# A minibinder against a bacterial microcompartment protein

The starting design was a helical minibinder of 63 residues, modelled against a bacterial microcompartment protein.

Target: MTQEALGMIETRGLVGSIEAADAMVKAANVTLVGQRLTGGGLVTVMVRGDVGAVKAAVDAGTAAATRVGEVISTHVIPRPHTDTETILPSPQGGRTENVSISQD

Starting design: SAKEQFREILERRAERGPDFLAKMGMSADSFEDFAAIMEEYVKEGYLSEEEKEAALEFFLENR

Folding the sequences together gives this model.
């Protein structure tokens, strides 16, 4: 199935991007999608795979790219579907429940 | 040097097969096409002149 996360590392220049890609595919079971030249000397390399693998790959790729160049940003887009139920984290708020509607 | 470092990087990554370098924009059907791509990379700030020289030498030796 296509339950794949997307991992991205943006570097200044191609050298860092190439090192990031190599480290990502060595560190985890991910597939190299390719790179995108985003302008201003910035390059984004992308991989896909299981969310845990993608996170590990981005961590390793960032370390490798940093040794040879500048990492500008990283991003991981996790799978859109999960079986894990999420407890609502926000406090109560936003409603004015004390306002009487029928006092007229 | 930056030239020697990038040359070694390309050689080590070539061991992963031609698909890796192609996906990273480091391949072409001819030297003329490859050189034009590397010139554009320098113009747009993706490679330095030294890194371009390394890539050109790498391509010629692995032609």

Binder helix 1 lay along a target helix, with F6 against target V15 and I18, and R13 and R16 at the acidic patch of target E19 and D22. Helix 2 placed F20, K23 and M24 by the target strand carrying L32. Binder Y41, Y46 and L47 gathered around target L14, and E51 rested on target V15.

All structures were computed, and each effect on binding was a judgement of the predicted interface, not a measurement. Each variant was built on the best design so far, the incumbent, and edits always name binder residues.

## Helices 1 and 2 and the loops

M24L+G25H+L47V altered M24, which lay among target S17, I18, A21, L32, Q35 and V45; G25, which grazed Q35; and L47, which leaned on target L14. Interaction with the target was predicted to be disfavoured. H25 reached target Q35 and L37, and V47 kept L14, but L24 lost S17 and V45. Branched leucine may have fitted poorly, though no edit was isolated.

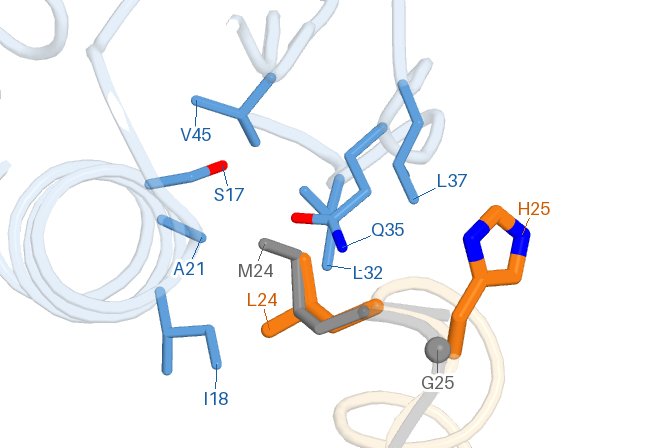
M24L+G25H by target S17, I18, Q35 and L37, with old side chains gray, new ones orange and target residues blue. The close-ups each come from a single predicted structure, whose polar contacts are dashed; some don't hold up in repeat predictions, and the text doesn't count them.

R13K replaced an arginine that formed salt bridges with target E19 and D22, close to the like charge of target K26. The variant was expected to bind about as avidly as the incumbent and was not kept. Lysine retained the bridges and touched target I18, so it probably did much the same job.

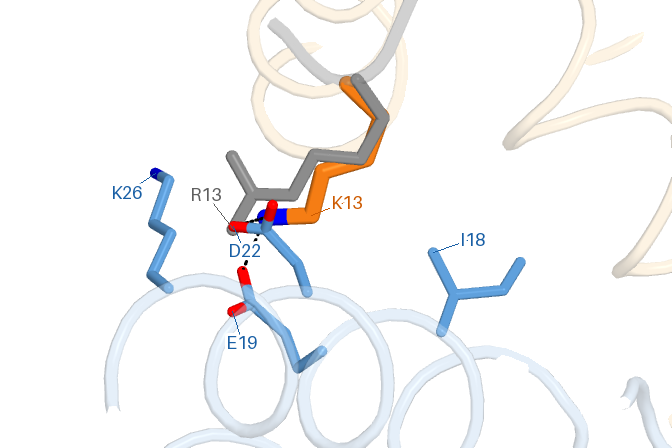
R13K beside target I18, E19, D22 and K26.

F6Y added a hydroxyl to the ring resting on target V15 and I18. It came out behind the incumbent in the prediction. Tyrosine touched the same residues, so contacts did not explain the loss; a polar group may be costly on this hydrophobic patch.

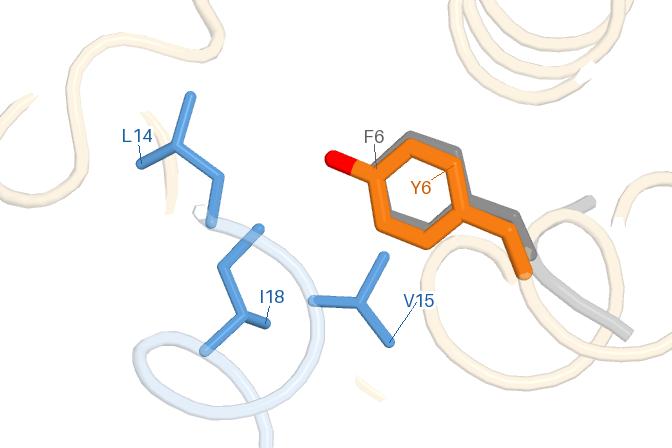
F6Y beside target L14, V15 and I18.

L47R put arginine in place of the leucine against target L14. The modelled interaction was greatly weakened, and the binder could not be placed reliably. A long, charged side chain probably disrupted the hydrophobic cluster there.

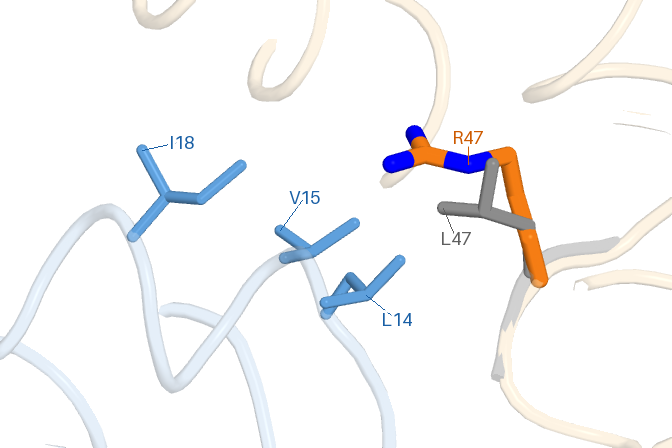
L47R near target L14, V15 and I18.

R13K+R16N+A35L changed both arginines paired with target D22, plus an alanine with no lasting target contact. Grafting it onto the incumbent left the predicted grip about unchanged, and it was not kept. K13 held the bridges to target E19 and D22, while N16 hydrogen-bonded to D22, suggesting that position 16 did not need a charge.

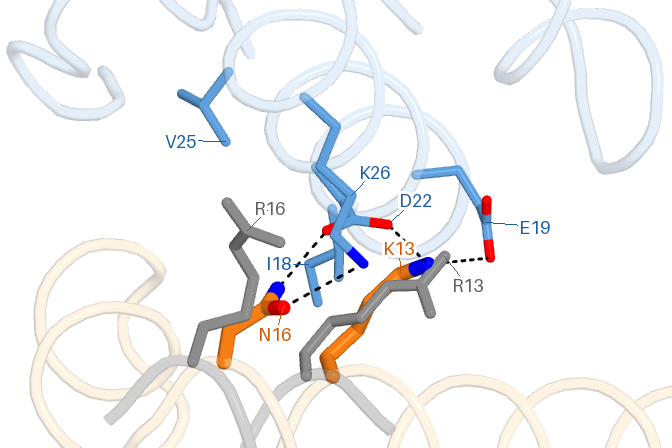
R13K+R16N near target E19, D22 and K26.

R16N+M24Q+D33A changed the arginine between target D22 and K26, the methionine reaching from target I18 to V45, and an aspartate off the interface. Binding was predicted to be favoured, and this became the incumbent. N16 hydrogen-bonded to target D22 and K26. Q24 packed less widely but kept target I18 and its backbone bond to Q35, and hydrogen-bonded to S17. Relief of repulsion near K26 may have helped, but the credit belonged to the edits jointly.

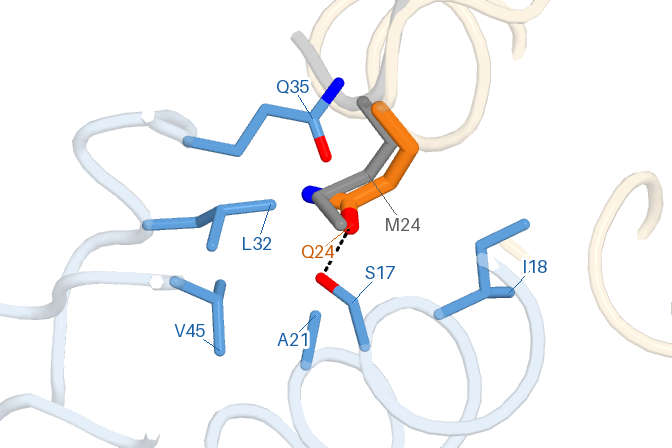
M24Q among target S17, I18, A21, L32, Q35 and V45.

## Helix 3 and the target strands

Y41W enlarged the ring lying on target L14 and L37. The variant was expected to bind less avidly than the incumbent. Tryptophan kept those partners and binder E44 gained a backbone hydrogen bond to target G41, but binder M26 left target I18. The extra bulk may have shifted the binder.

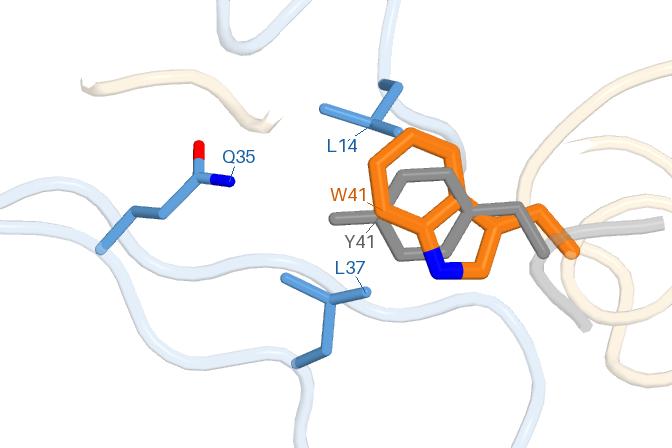
Y41W beside target L14, Q35 and L37.

Y41M exchanged the same ring on target L14 and L37 for a flexible chain. It was predicted to fall far behind the incumbent. M41 reached only L14, and binder Y46 lost its own packing against that residue. Together with Y41W, this suggested that a ring of tyrosine's size both covered L37 and supported its neighbours.

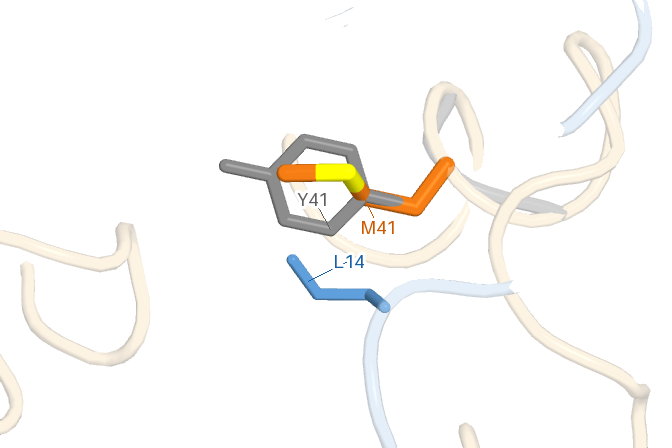
Y41M by target L14, with the old binder laid onto the new pose.

Q24N+E44H+G45H shortened the glutamine bonded to target S17 and replaced two residues that skimmed target G41. The computed interaction was weakened. N24 touched target I18 and hydrogen-bonded to Q35, while the histidines hardly engaged. Binder R12 gained a salt bridge to target E19, but Y46 lost target L42, possibly because its loop was disturbed.

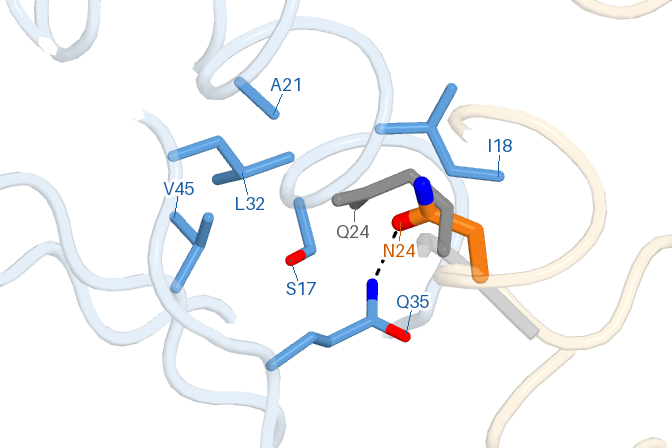
Q24N, from the combined variant, near target S17, I18 and Q35.

Q24N alone shortened that glutamine, which touched target S17, I18 and Q35. It improved the predicted grip and was carried forward. N24 kept I18 and the backbone bond to Q35 but gave up S17, so the contacts offered no clear reason for the gain. The result pointed to the histidines, singly or together, as the previous variant's burden.

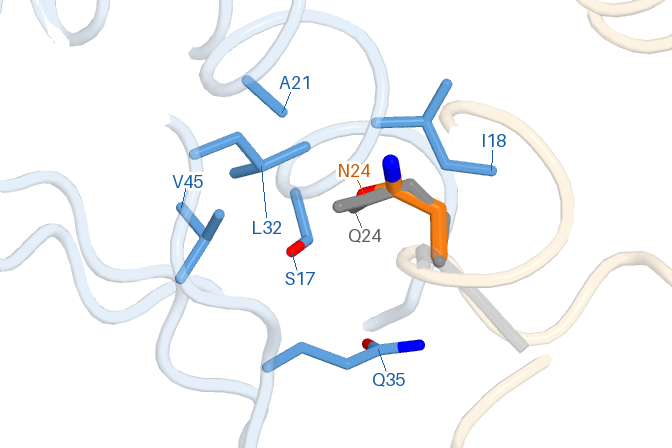
Q24N alone near target S17, I18 and Q35.

## Along helices 1 and 2

Q5L replaced a glutamine lying against target V68. Interaction was predicted to be strongly disfavoured. Leucine only brushed V68, perhaps lacking glutamine's reach, although so small a change hardly explained the size of the loss.

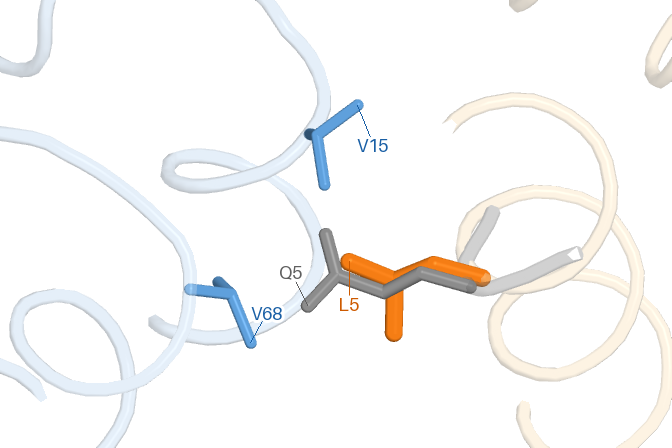
Q5L near target V15 and V68.

R13K+N24T+G25Y changed the arginine bridging target E19 and D22, the asparagine on target I18 and the glycine beside target Q35. The variant was expected to bind far less avidly than the incumbent, and no dependable pose emerged. Since R13K had been tolerated earlier, suspicion fell on the branched threonine or the bulky tyrosine where helix 2 ended.

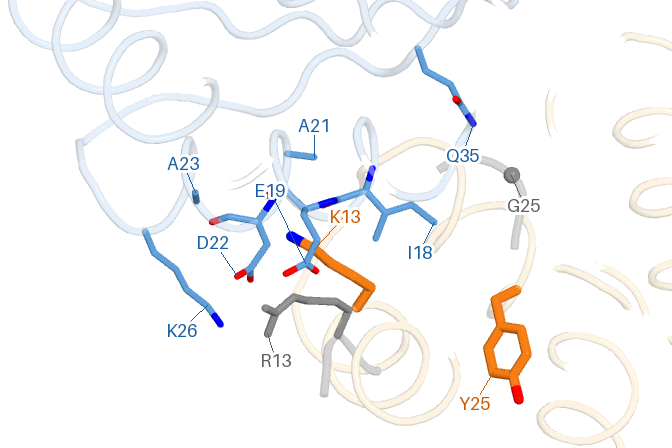
R13K+G25Y near target E19, D22, K26 and Q35, with the variant laid onto the earlier design's pose.

D19E lengthened an acidic residue of helix 2 that had no consistent target partner. It came out about level in the prediction, and the incumbent stayed. The glutamate found no partner either, which probably explained the indifference.

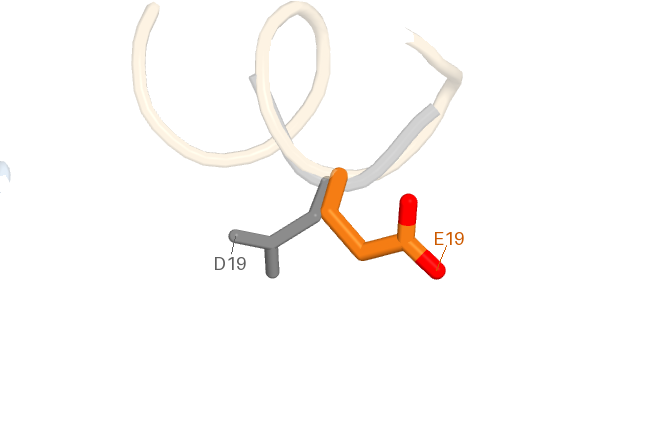
D19E, with no target residue close enough to draw.

## Around target L14, V15 and G41

L47R was tried again on the current incumbent, where leucine still lay against target L14. The modelled interaction was again greatly weakened, with no trustworthy placement. The gains elsewhere apparently could not offset a charge in this cluster.

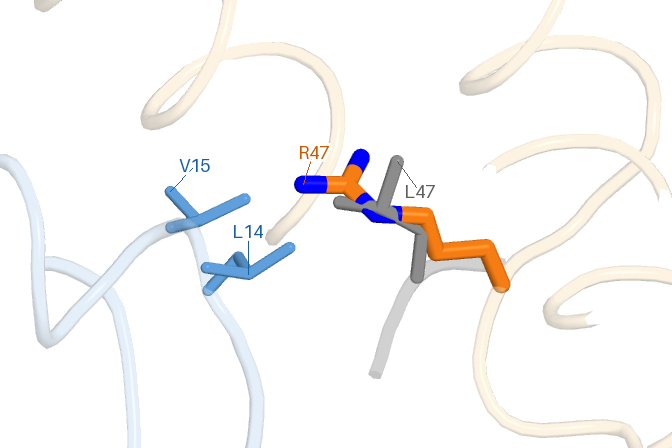
L47R near target L14 and V15, with the variant laid onto the earlier design's pose.

E51L replaced the helix 4 glutamate resting on target V15. It sharply loosened the predicted grip and left the pose uncertain. Leucine would ordinarily suit a valine neighbour, so the contact gave no explanation; this position may have needed a polar tip facing solvent.

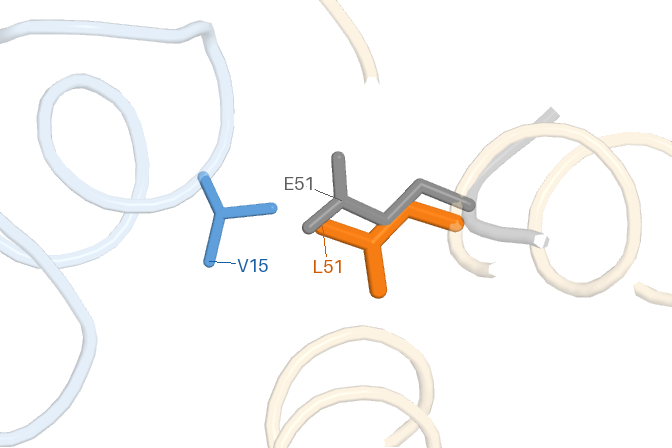
E51L beside target V15.

G45V added a side chain to the loop glycine that skimmed target G41. Binding was predicted to be heavily disfavoured, and the binder found no reliable position. Glycine permits backbone angles that valine resists, and these may have been needed to present binder Y46.

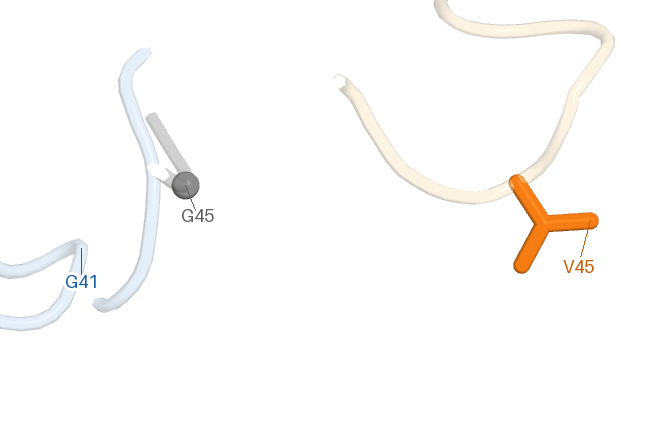
G45V by target G41, with the variant laid onto the earlier design's pose.

## The acidic patch and helix 3

R13A trimmed away the arginine that lay on target I18 and bridged E19 and D22 near K26. The variant was expected to bind more avidly and became the incumbent. A13 scarcely met the target, and binder N16 lost its bond to K26. However, binder I9 gained target I18, and R12 formed a salt bridge with E19 and a backbone hydrogen bond to K26. As lysine had been neutral here, removing a long, positive side chain may have let the helix settle differently.

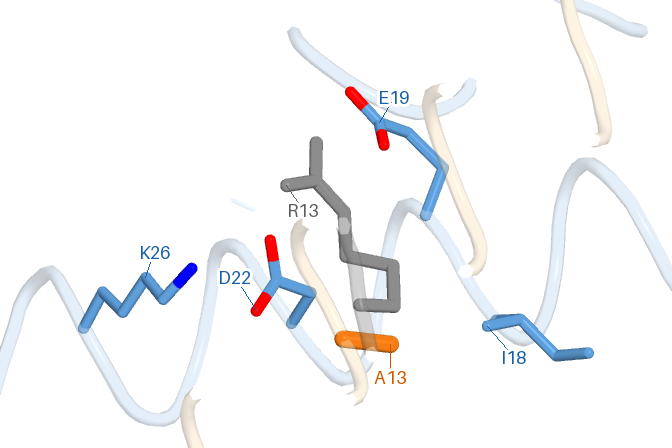
R13A beside target I18, E19, D22 and K26.

A13R+N24M+M38Q reverted the alanine grazing target I18 and D22 and the asparagine on I18, and changed a methionine off the interface. It was predicted to finish behind the incumbent. R13 regained its salt bridges and M24 its broad packing, yet binder Q5 and I9 lost target V68, and I9 also lost I18. The longer side chains may have displaced the start of helix 1.

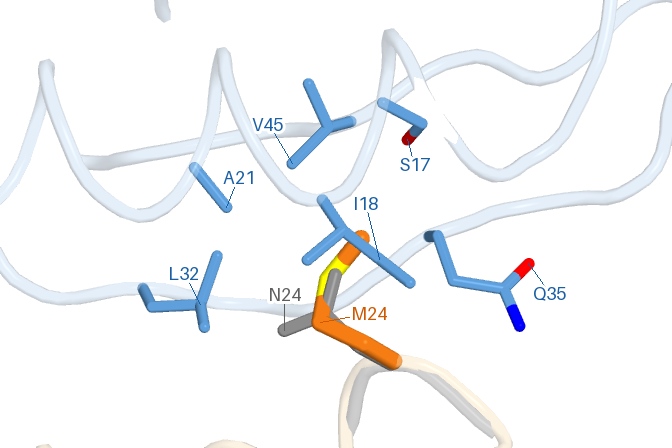
N24M among target S17, I18, A21, L32, Q35 and V45.

M38Q alone changed that helix 3 methionine, which had no regular target contact. The computed interaction was essentially preserved, and the edit was not kept. Q38 also stayed clear of the target, suggesting that the reversions had caused the preceding loss.

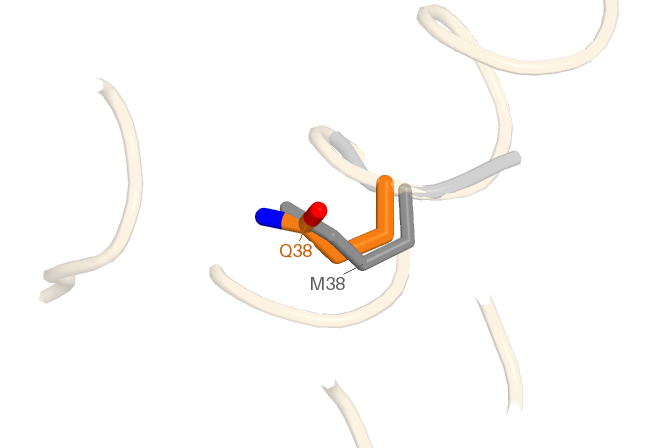
M38Q, with no target residue near enough to show.

## The whole interface

The best design carried R13A+R16N+M24N+D33A. It was predicted to bind far better than the starting design, with a confidently modelled interface.

Final design: SAKEQFREILERAAENGPDFLAKNGMSADSFEAFAAIMEEYVKEGYLSEEEKEAALEFFLENR

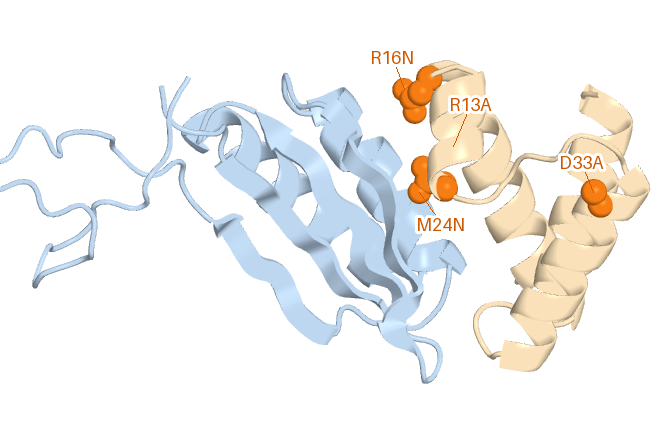
The final complex, with the target pale blue, the binder pale orange and side chains that differ from the start as orange spheres.

The predictions favoured hydrophobic cover for target L14, V15, I18 and L37, with phenylalanine at binder position 6, tyrosine at 41 and leucine at 47. They also favoured keeping binder Q5 against target V68, E51 against target V15, and G45 in the loop. Binder I9, F20, K23, M26 and Y46 contributed packing, with K23 and Y46 also bonding to the target backbone, but none was varied.

Near target E19, D22 and K26, alanine was preferred at binder position 13, leaving the salt bridges to binder R12 and E15. N16 supplied a neutral hydrogen bond to D22, although neither its effect nor that of D33A was isolated. At position 24, against target I18, asparagine was preferred to glutamine.

The predictions argued against arginine at 47, valine at 45, tyrosine at 6, tryptophan or methionine at 41, and leucine at 5 or 51. At 13 and 24, they favoured compact side chains even though longer ones touched more of the target.